# A Helical Minibinder on the Acetyltransferase YjaB

A single phenylalanine of YjaB, a putative N-acetyltransferase from Halomonadaceae, meets side chains from two different helices of the starting binder, a minibinder of 84 residues.

Target sequence: MIRPAAKEDMPHLVDIWLRASQLAHDFIPAEFWQRRAHDMATRYLPGAETHVLELGGSIIGFAALNGDHLEALFIDPDFQRFGHGTHLMAHAMTCRERITLCVYSRNVRAVSFYRRLGFQSVEDRLEPLSGESETLMAWCRQPNVE

Starting binder: GDDDDDDDDEEEAFTHMFMRFMMRMFMMRLREKARRSRRRSRRERREEERRAMRLFHRMYMPDPDSNPEEAARQFMRLMRSLLR

A model of the two together, with the target as the first chain:
């Protein structure tokens, strides 16, 4: 169901990313995202540890980590709202002692969601270009099963 | 019920992570392109980067004064110019 990404998966991962981007930001022309697809495929995803979620032989989502930091998580728009993102996160948690992520502090719903998954706020800081407050959050494996 | 609210919160959380990731990707690419080209002054470049970031935040986190569609058009024009 969930496995490490293979080199051959890259076109599918980029396609999921493109379609998710267009859905979330429909006021931005698709051409803009398509022009970034090369960078996504050649610069950002190859350096990440990527886990893919498959259903029926099809990739429907992926999570990208850089060390312990969760950089990105994408679900195929046709499969959103079924808990697959949480499934990918839970899998990443089985593979790590600790996961970190950043979220803008004003996004109270996202902060609350991550807290329900066991993340805790570690540090507040200003994002230097925007001036927006962001929170570094961390999840650490509990020593109940060591 | 609460499960539906959790799914909406899941979508919000991952959409936010996605937006932040995209901005970081754009800014990294912009800086890499600047290093490789004979560019305008560093000051002018930094001002363009700040303008791009402000426009992106207008689209992403609109306030009552903003026109997010106009901000998106201006952002797209600016990014096309800076990333060519």
């Amino acid at each position: 169901m969930i496995r490490p990404a293979a080199k051959e998966d890259m076109p599918h991962l980029v396609d999921i990313w493109l379609r998710a981007s267009q859905l979330a930001h429909d006021f931005i022309p698709a051409e803009f995202w398509q022009r970034r697809a090369h960078d996504m495929a050649t610069r950002y995803l190859p350096g990440a540890e990527t886990h893919v979620l498959e259903l029926g032989g099809s990739i429907i989502g992926f999570a990208a980590l850089n060390g312990d930091h969760l950089e990105a998580l994408f679900i195929d728009p046709d499969f959103q709202r079924f808990g697959h993102g949480t499934h990918l996160m839970a899998h990443a948690m089985t593979c790590r002692e600790r996961i970190t992520l950043c979220v803008y502090s004003r996004n109270v719903r996202a902060v609350s969601f991550y807290r329900r998954l066991g993340f805790q706020s570690v540090e507040d800081r200003l994002e230097p270009l925007s001036g927006e407050s962001e929170t570094l959050m961390a999840w650490c494996r509990q020593p109940n099963v060591e | 019920g609460d499960d539906d609210d959790d799914d909406d919160d899941e979508e919000e959380a991952f959409t936010h992570m996605f937006m932040r990731f995209m901005m970081r990707m754009f800014m990294m690419r912009l800086r890499e392109k600047a290093r490789r080209s004979r560019r305008r002054s560093r000051r002018e470049r930094r001002e363009e980067e700040r303008r791009a970031m402000r426009l992106f935040h207008r689209m992403y986190m609109p306030d009552p004064d903003s026109n997010p569609e106009e901000a998106a058009r201006q952002f797209m024009r600016l990014m096309r110019s800076l990333l060519r």

Every structure and every effect on binding described here is computed, not measured. Each design is compared with the reference, the best binder up to that point, and mutations always refer to the binder.

## The ends of helix 1

F26H is evaluated for its effect on binding, and the prediction is unfavorable. In the starting binder, Phe26 rests against the target's Phe32, the phenylalanine that two helices share, and against Trp33 and Arg36. With histidine, no reliable binding arrangement emerges. The smaller, more polar ring probably makes a poorer partner for this aromatic patch.

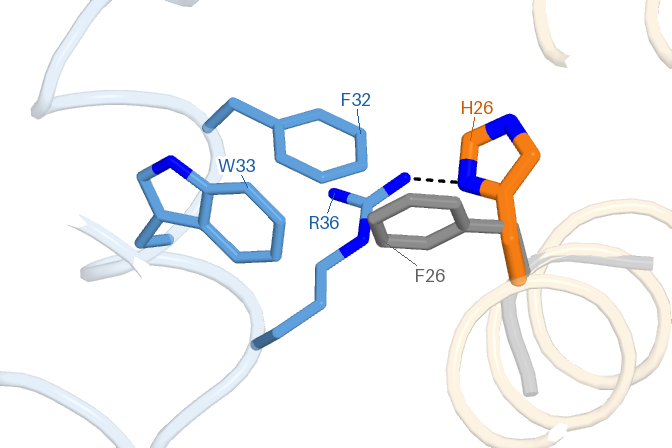
F26H beside the target's Phe32, Trp33 and Arg36, with the old side chain in gray, the new one in orange and target residues in blue. In every panel, a dashed line is a polar contact in that particular model; the discussion ignores those that don't recur across predictions.

Carrying E32M, the modelled complex appears less stable than the reference. The binder's Glu32 forms a salt bridge with the target's Arg43. Methionine cannot pair with that charge, which may be why the variant's placement becomes uncertain.

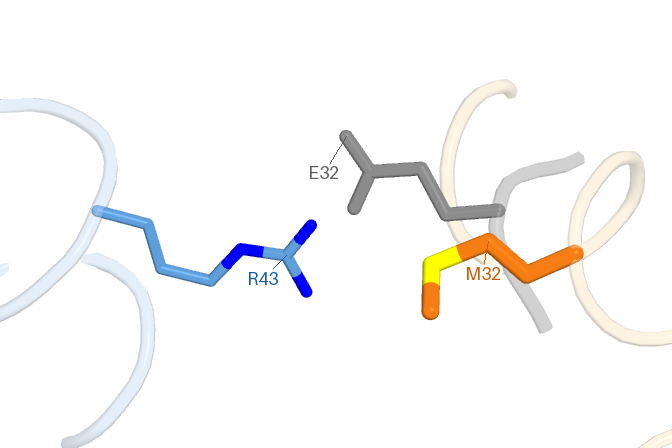
E32M near the target's Arg43.

The D9W variant is predicted to lose affinity. The binder's Asp9 bridges two target arginines, Arg109 and Arg116, and touches Phe113. Tryptophan might seem a match for that ring, but it adds bulk and gives up both ion pairs, and the model finds no convincing fit.

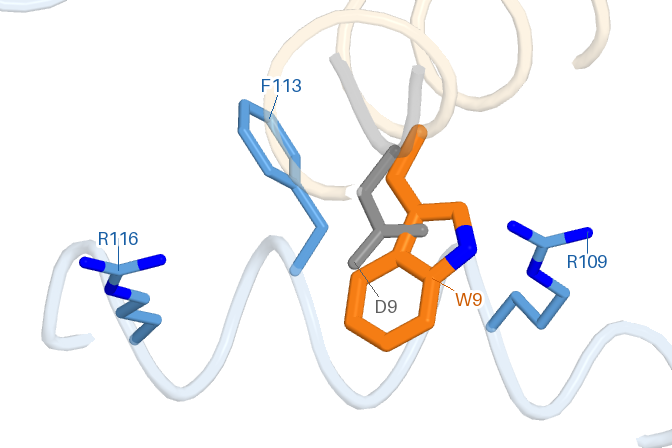
D9W among the target's Arg109, Phe113 and Arg116.

E12M with F26G may render the binder far less potent at binding, according to the prediction. The binder's Glu12 hydrogen-bonds to the target's Asn107 and lies against Arg109, while glycine at 26 removes the ring from the aromatic patch and tends to loosen a helix. The variant cannot be placed with confidence, and the two effects cannot be separated. The starting binder remains the reference.

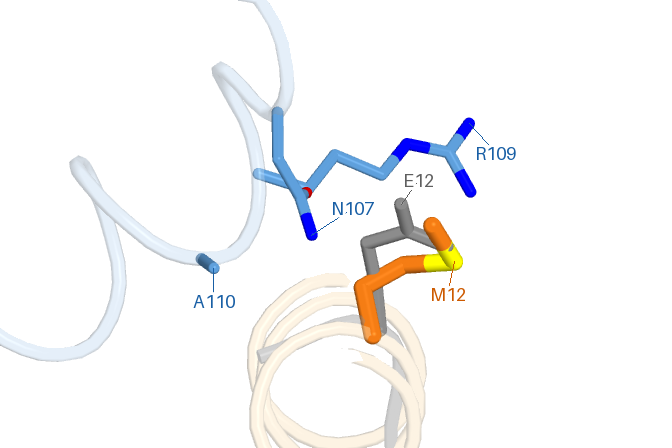
E12M beside the target's Asn107, Arg109 and Ala110.

## Around the target's Arg35 and Arg36

If the binder is edited by R80E, it is expected to bind more strongly. Arg80, on binder helix 3, only grazes the target's Pro29. Glutamate instead lies against the target's Phe32 and forms salt bridges with Arg35 and Arg36. Replacing a positive charge with a negative one beside two arginines plausibly explains the gain, and this design becomes the reference.

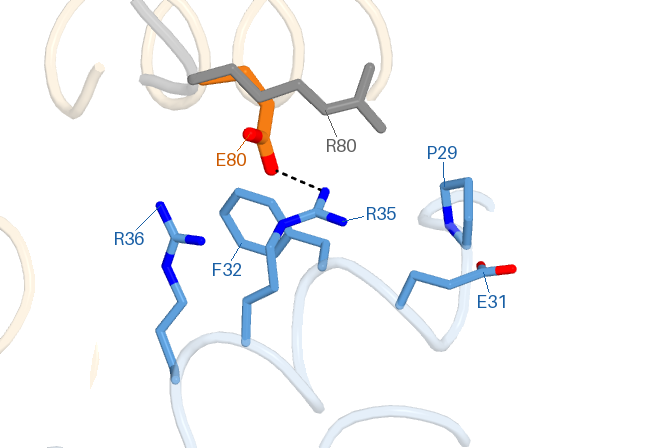
R80E with the target's Pro29, Glu31, Phe32, Arg35 and Arg36.

R29E is assessed next, and the computed verdict is favorable. The binder's Arg29 pairs with the target's Asp39 but also sits close to the like charge of Arg43. Glutamate trades this mixed situation for a salt bridge with the target's Arg36, probably a better match to a mostly positive surface. R29E joins R80E in the reference.

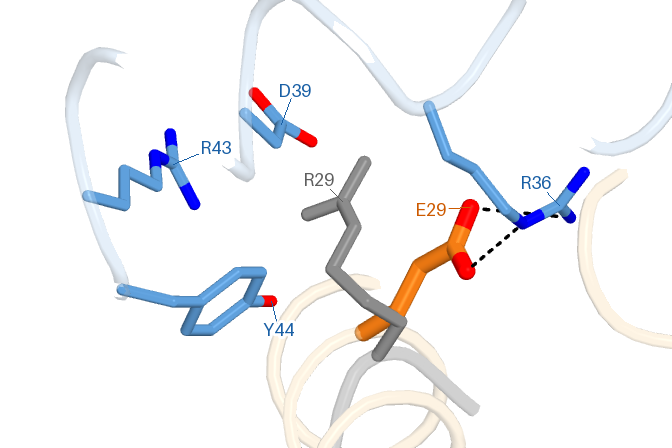
R29E with the target's Arg36, Asp39, Arg43 and Tyr44.

## Along helix 1

With M23Q, the predicted complex appears about as stable as the reference. The binder's Met23 leans on the target's Leu129 and Ser130, whereas glutamine hydrogen-bonds to Tyr104. One kind of contact seems to compensate for the other, and the mutation is not kept.

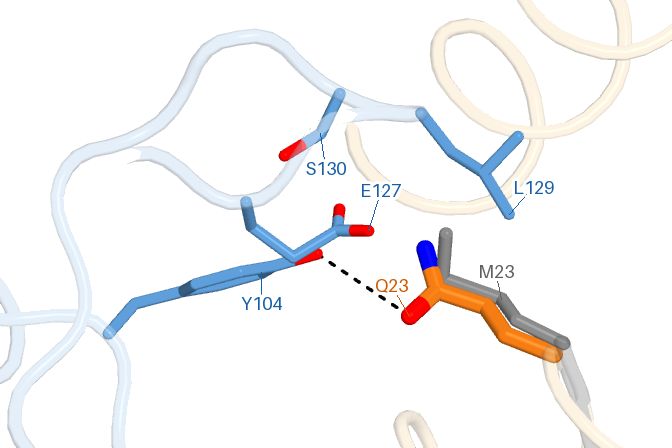
M23Q near the target's Tyr104, Glu127, Leu129 and Ser130.

The D8E variant is expected to keep roughly the affinity of the reference. The binder's Asp8 forms a salt bridge with the target's Arg81 and a backbone hydrogen bond to Arg109. The longer glutamate retains both and adds an ion pair with Arg109, yet the extra contact brings no clear benefit. Aspartate stays.

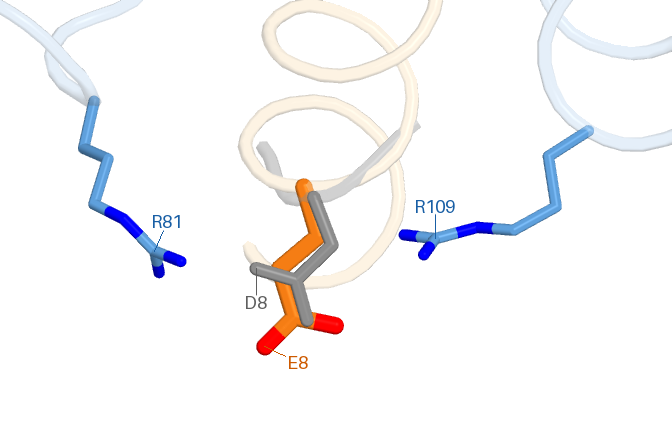
D8E with the target's Arg81 and Arg109.

R20A is predicted to leave the binder far less potent at binding. The binder's Arg20 lies against the target's Cys102 and pairs with Glu134, although the like charge of Arg125 is nearby. Alanine yields no dependable model of the complex. The lost salt bridge and packing apparently outweigh any relief from repulsion, so arginine is retained.

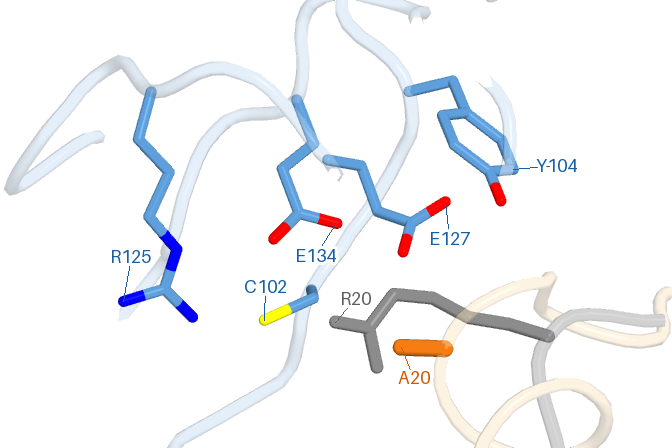
R20A, laid onto the earlier design's pose, with the target's Cys102, Tyr104, Arg125, Glu127 and Glu134.

## Helix 3 and the target's Arg81 edge

If the binder carries M76E, it is expected to bind much less strongly. Met76, on binder helix 3, covers the target's Ile28, Pro29 and Phe32. Glutamate gives up all three for a salt bridge with Arg36. That ion pair seems poor compensation for hydrophobic packing, particularly when the binder's Glu29 can already supply one.

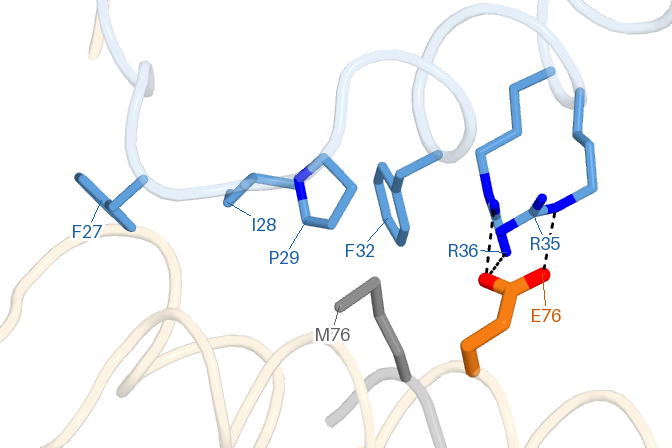
M76E with the target's Phe27, Ile28, Pro29, Phe32, Arg35 and Arg36.

E11Q, on helix 1, is evaluated, and the prediction is neutral. The binder's Glu11 forms a salt bridge with the target's Arg81. Glutamine still lies against that arginine and adds packing and a hydrogen bond with the target's Gln80. The charge here appears replaceable by another polar contact, and the reference is unchanged.

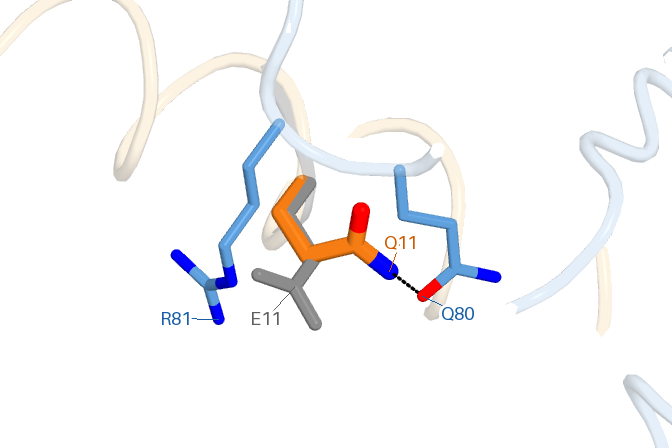
E11Q beside the target's Gln80 and Arg81.

Carrying E69M, back on helix 3, the computed complex appears far less stable than the reference. Both glutamate and methionine touch the target's Phe27, so the local contact does not explain the result. Elsewhere some packing is gained and some lost, including that of the binder's Phe56 on the target's Trp33.

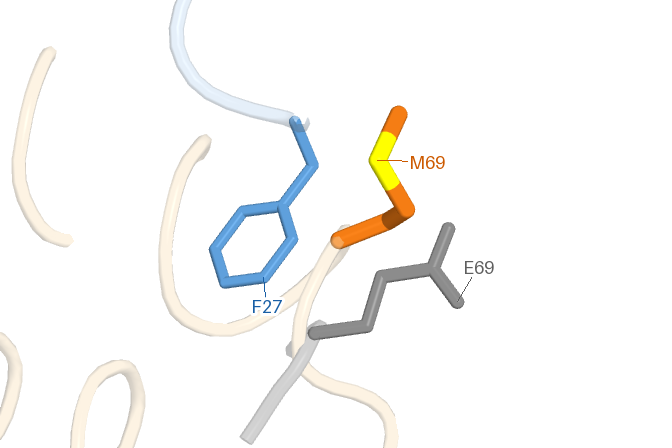
E69M beside the target's Phe27.

The E80D variant is predicted to lose affinity. In the current reference, the binder's Glu80 pairs with the target's Arg35, and aspartate keeps that salt bridge. Its shorter reach or weaker preference for a helix may matter, but the contacts do not establish a cause.

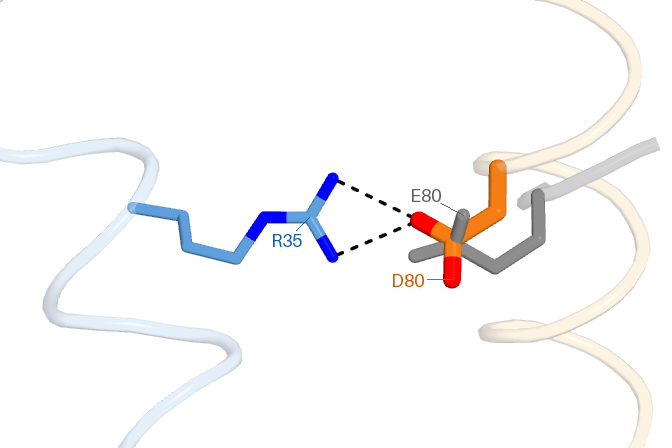
E80D with the target's Arg35.

E69A may make the binder less potent at binding, though the predicted loss is smaller than with methionine. Alanine also touches the target's Phe27, and the binder's Phe56 again parts from the target's Trp33. Since a large and a small nonpolar residue both do worse, the glutamate may contribute through its charge or by positioning the helix. The reference still carries only R29E and R80E.

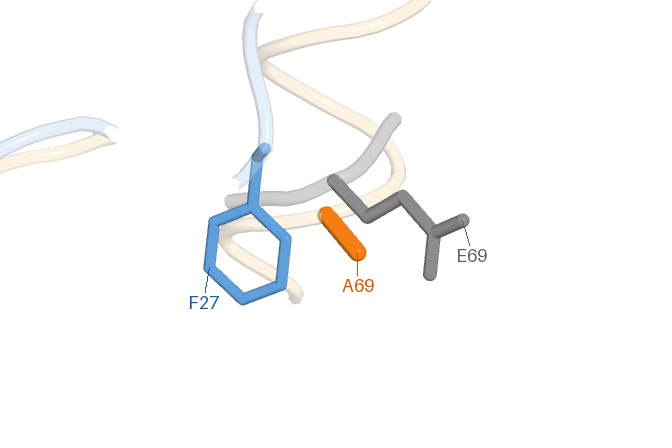
E69A beside the target's Phe27.

## From the target's Tyr104 to Phe113

If the binder is edited by H57V, it is expected to bind more strongly. His57, on binder helix 2, touches the target's Tyr104, Ser130 and Glu132, while valine touches only Tyr104. A compact nonpolar group may suit the tyrosine ring better, although contacts along binder helix 1 also shift and the cause is uncertain. Valine enters the reference.

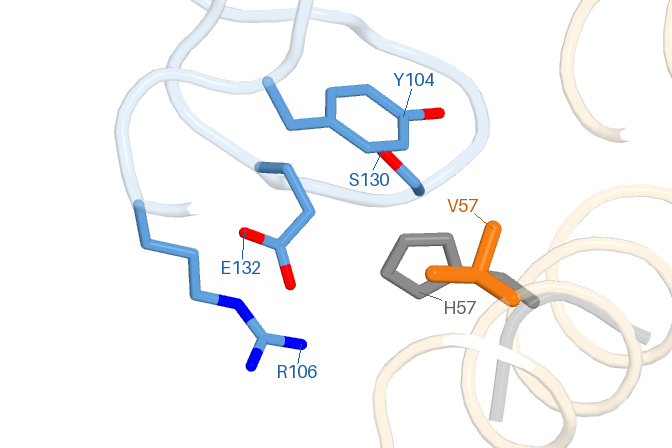
H57V with the target's Tyr104, Arg106, Ser130 and Glu132.

F14L and R50K are evaluated together, and the computed call is favorable. The binder's Phe14 lies among the target's Leu73, Gly85, Met89 and Phe113, whereas leucine keeps Leu73 and meets Ile75 and Gln80. At binder position 50, lysine preserves both the charge of arginine and its contact with the target's Leu129. The visible change is greater at 14, but neither mutation is tested alone, so the gain belongs to the pair. Both are carried forward.

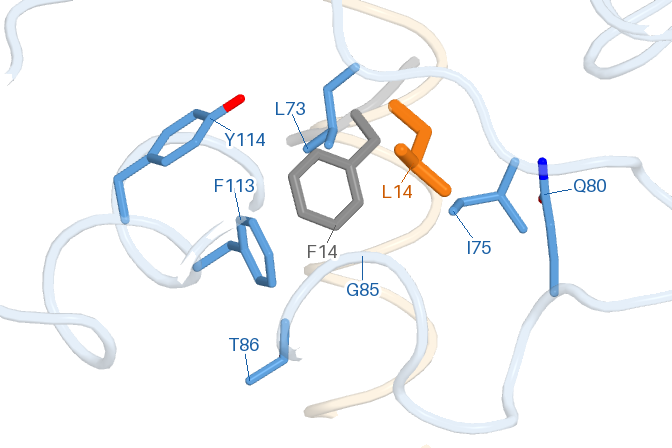
F14L with the target's Leu73, Ile75, Gln80, Gly85, Thr86, Phe113 and Tyr114.

With A13R, the modelled complex appears far less stable than the reference. The binder's Ala13 fits against the target's Ala110, Phe113 and Tyr114, and the arginine variant finds no credible placement. A long, positive side chain probably crowds this small space and is repelled by the target's nearby Arg109 and Arg116.

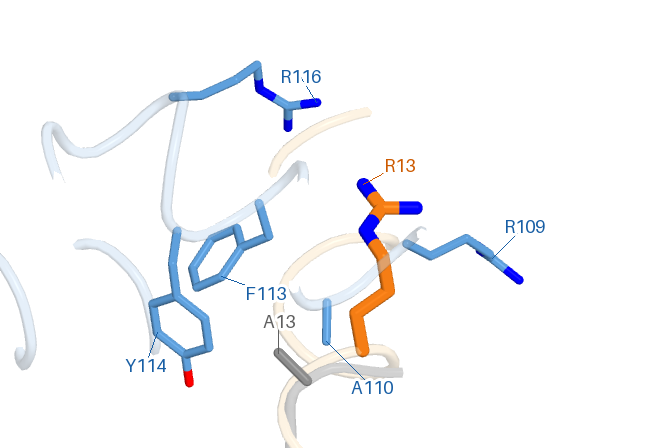
A13R among the target's Arg109, Ala110, Phe113, Tyr114 and Arg116.

## What the site asks of a binder

The best design carries F14L, R29E, R50K, H57V and R80E. It is predicted to bind far better than the starting binder, and its interface is modelled with confidence.

Final binder: GDDDDDDDDEEEALTHMFMRFMMRMFMMELREKARRSRRRSRRERREEEKRAMRLFVRMYMPDPDSNPEEAARQFMRLMESLLR

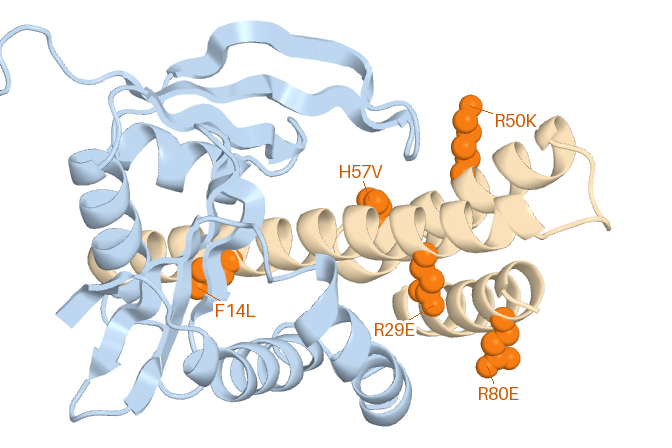
The whole final complex, with the target in pale blue, the binder in pale orange and the side chains that differ from the start as orange spheres.

The predictions favor acidic residues facing the target's arginines: binder Asp9 at Arg109 and Arg116, Glu29 at Arg36, and Glu32 at Arg43. Glutamate is also preferred at binder positions 69 and 80, though the reason at 69 is unclear and Glu80 shows no direct contact in the final model. Binder position 20 calls for the opposite charge, with arginine reaching the target's Glu134.

Among the nonpolar contacts, the predictions favor binder Phe26 and Met76 around the target's Phe32, a small Ala13 against Phe113 and Tyr114, and Val57 on Tyr104. Leu14 is supported only in combination with Lys50. Binder positions 8, 11 and 23 each tolerate the one polar alternative tried.

The changes to avoid, on these predictions, are removing the ion pairs at binder positions 9, 20 and 32, placing a large positive residue at 13, and exchanging hydrophobic cover of the target's Phe32 for polar groups, even when a new salt bridge results.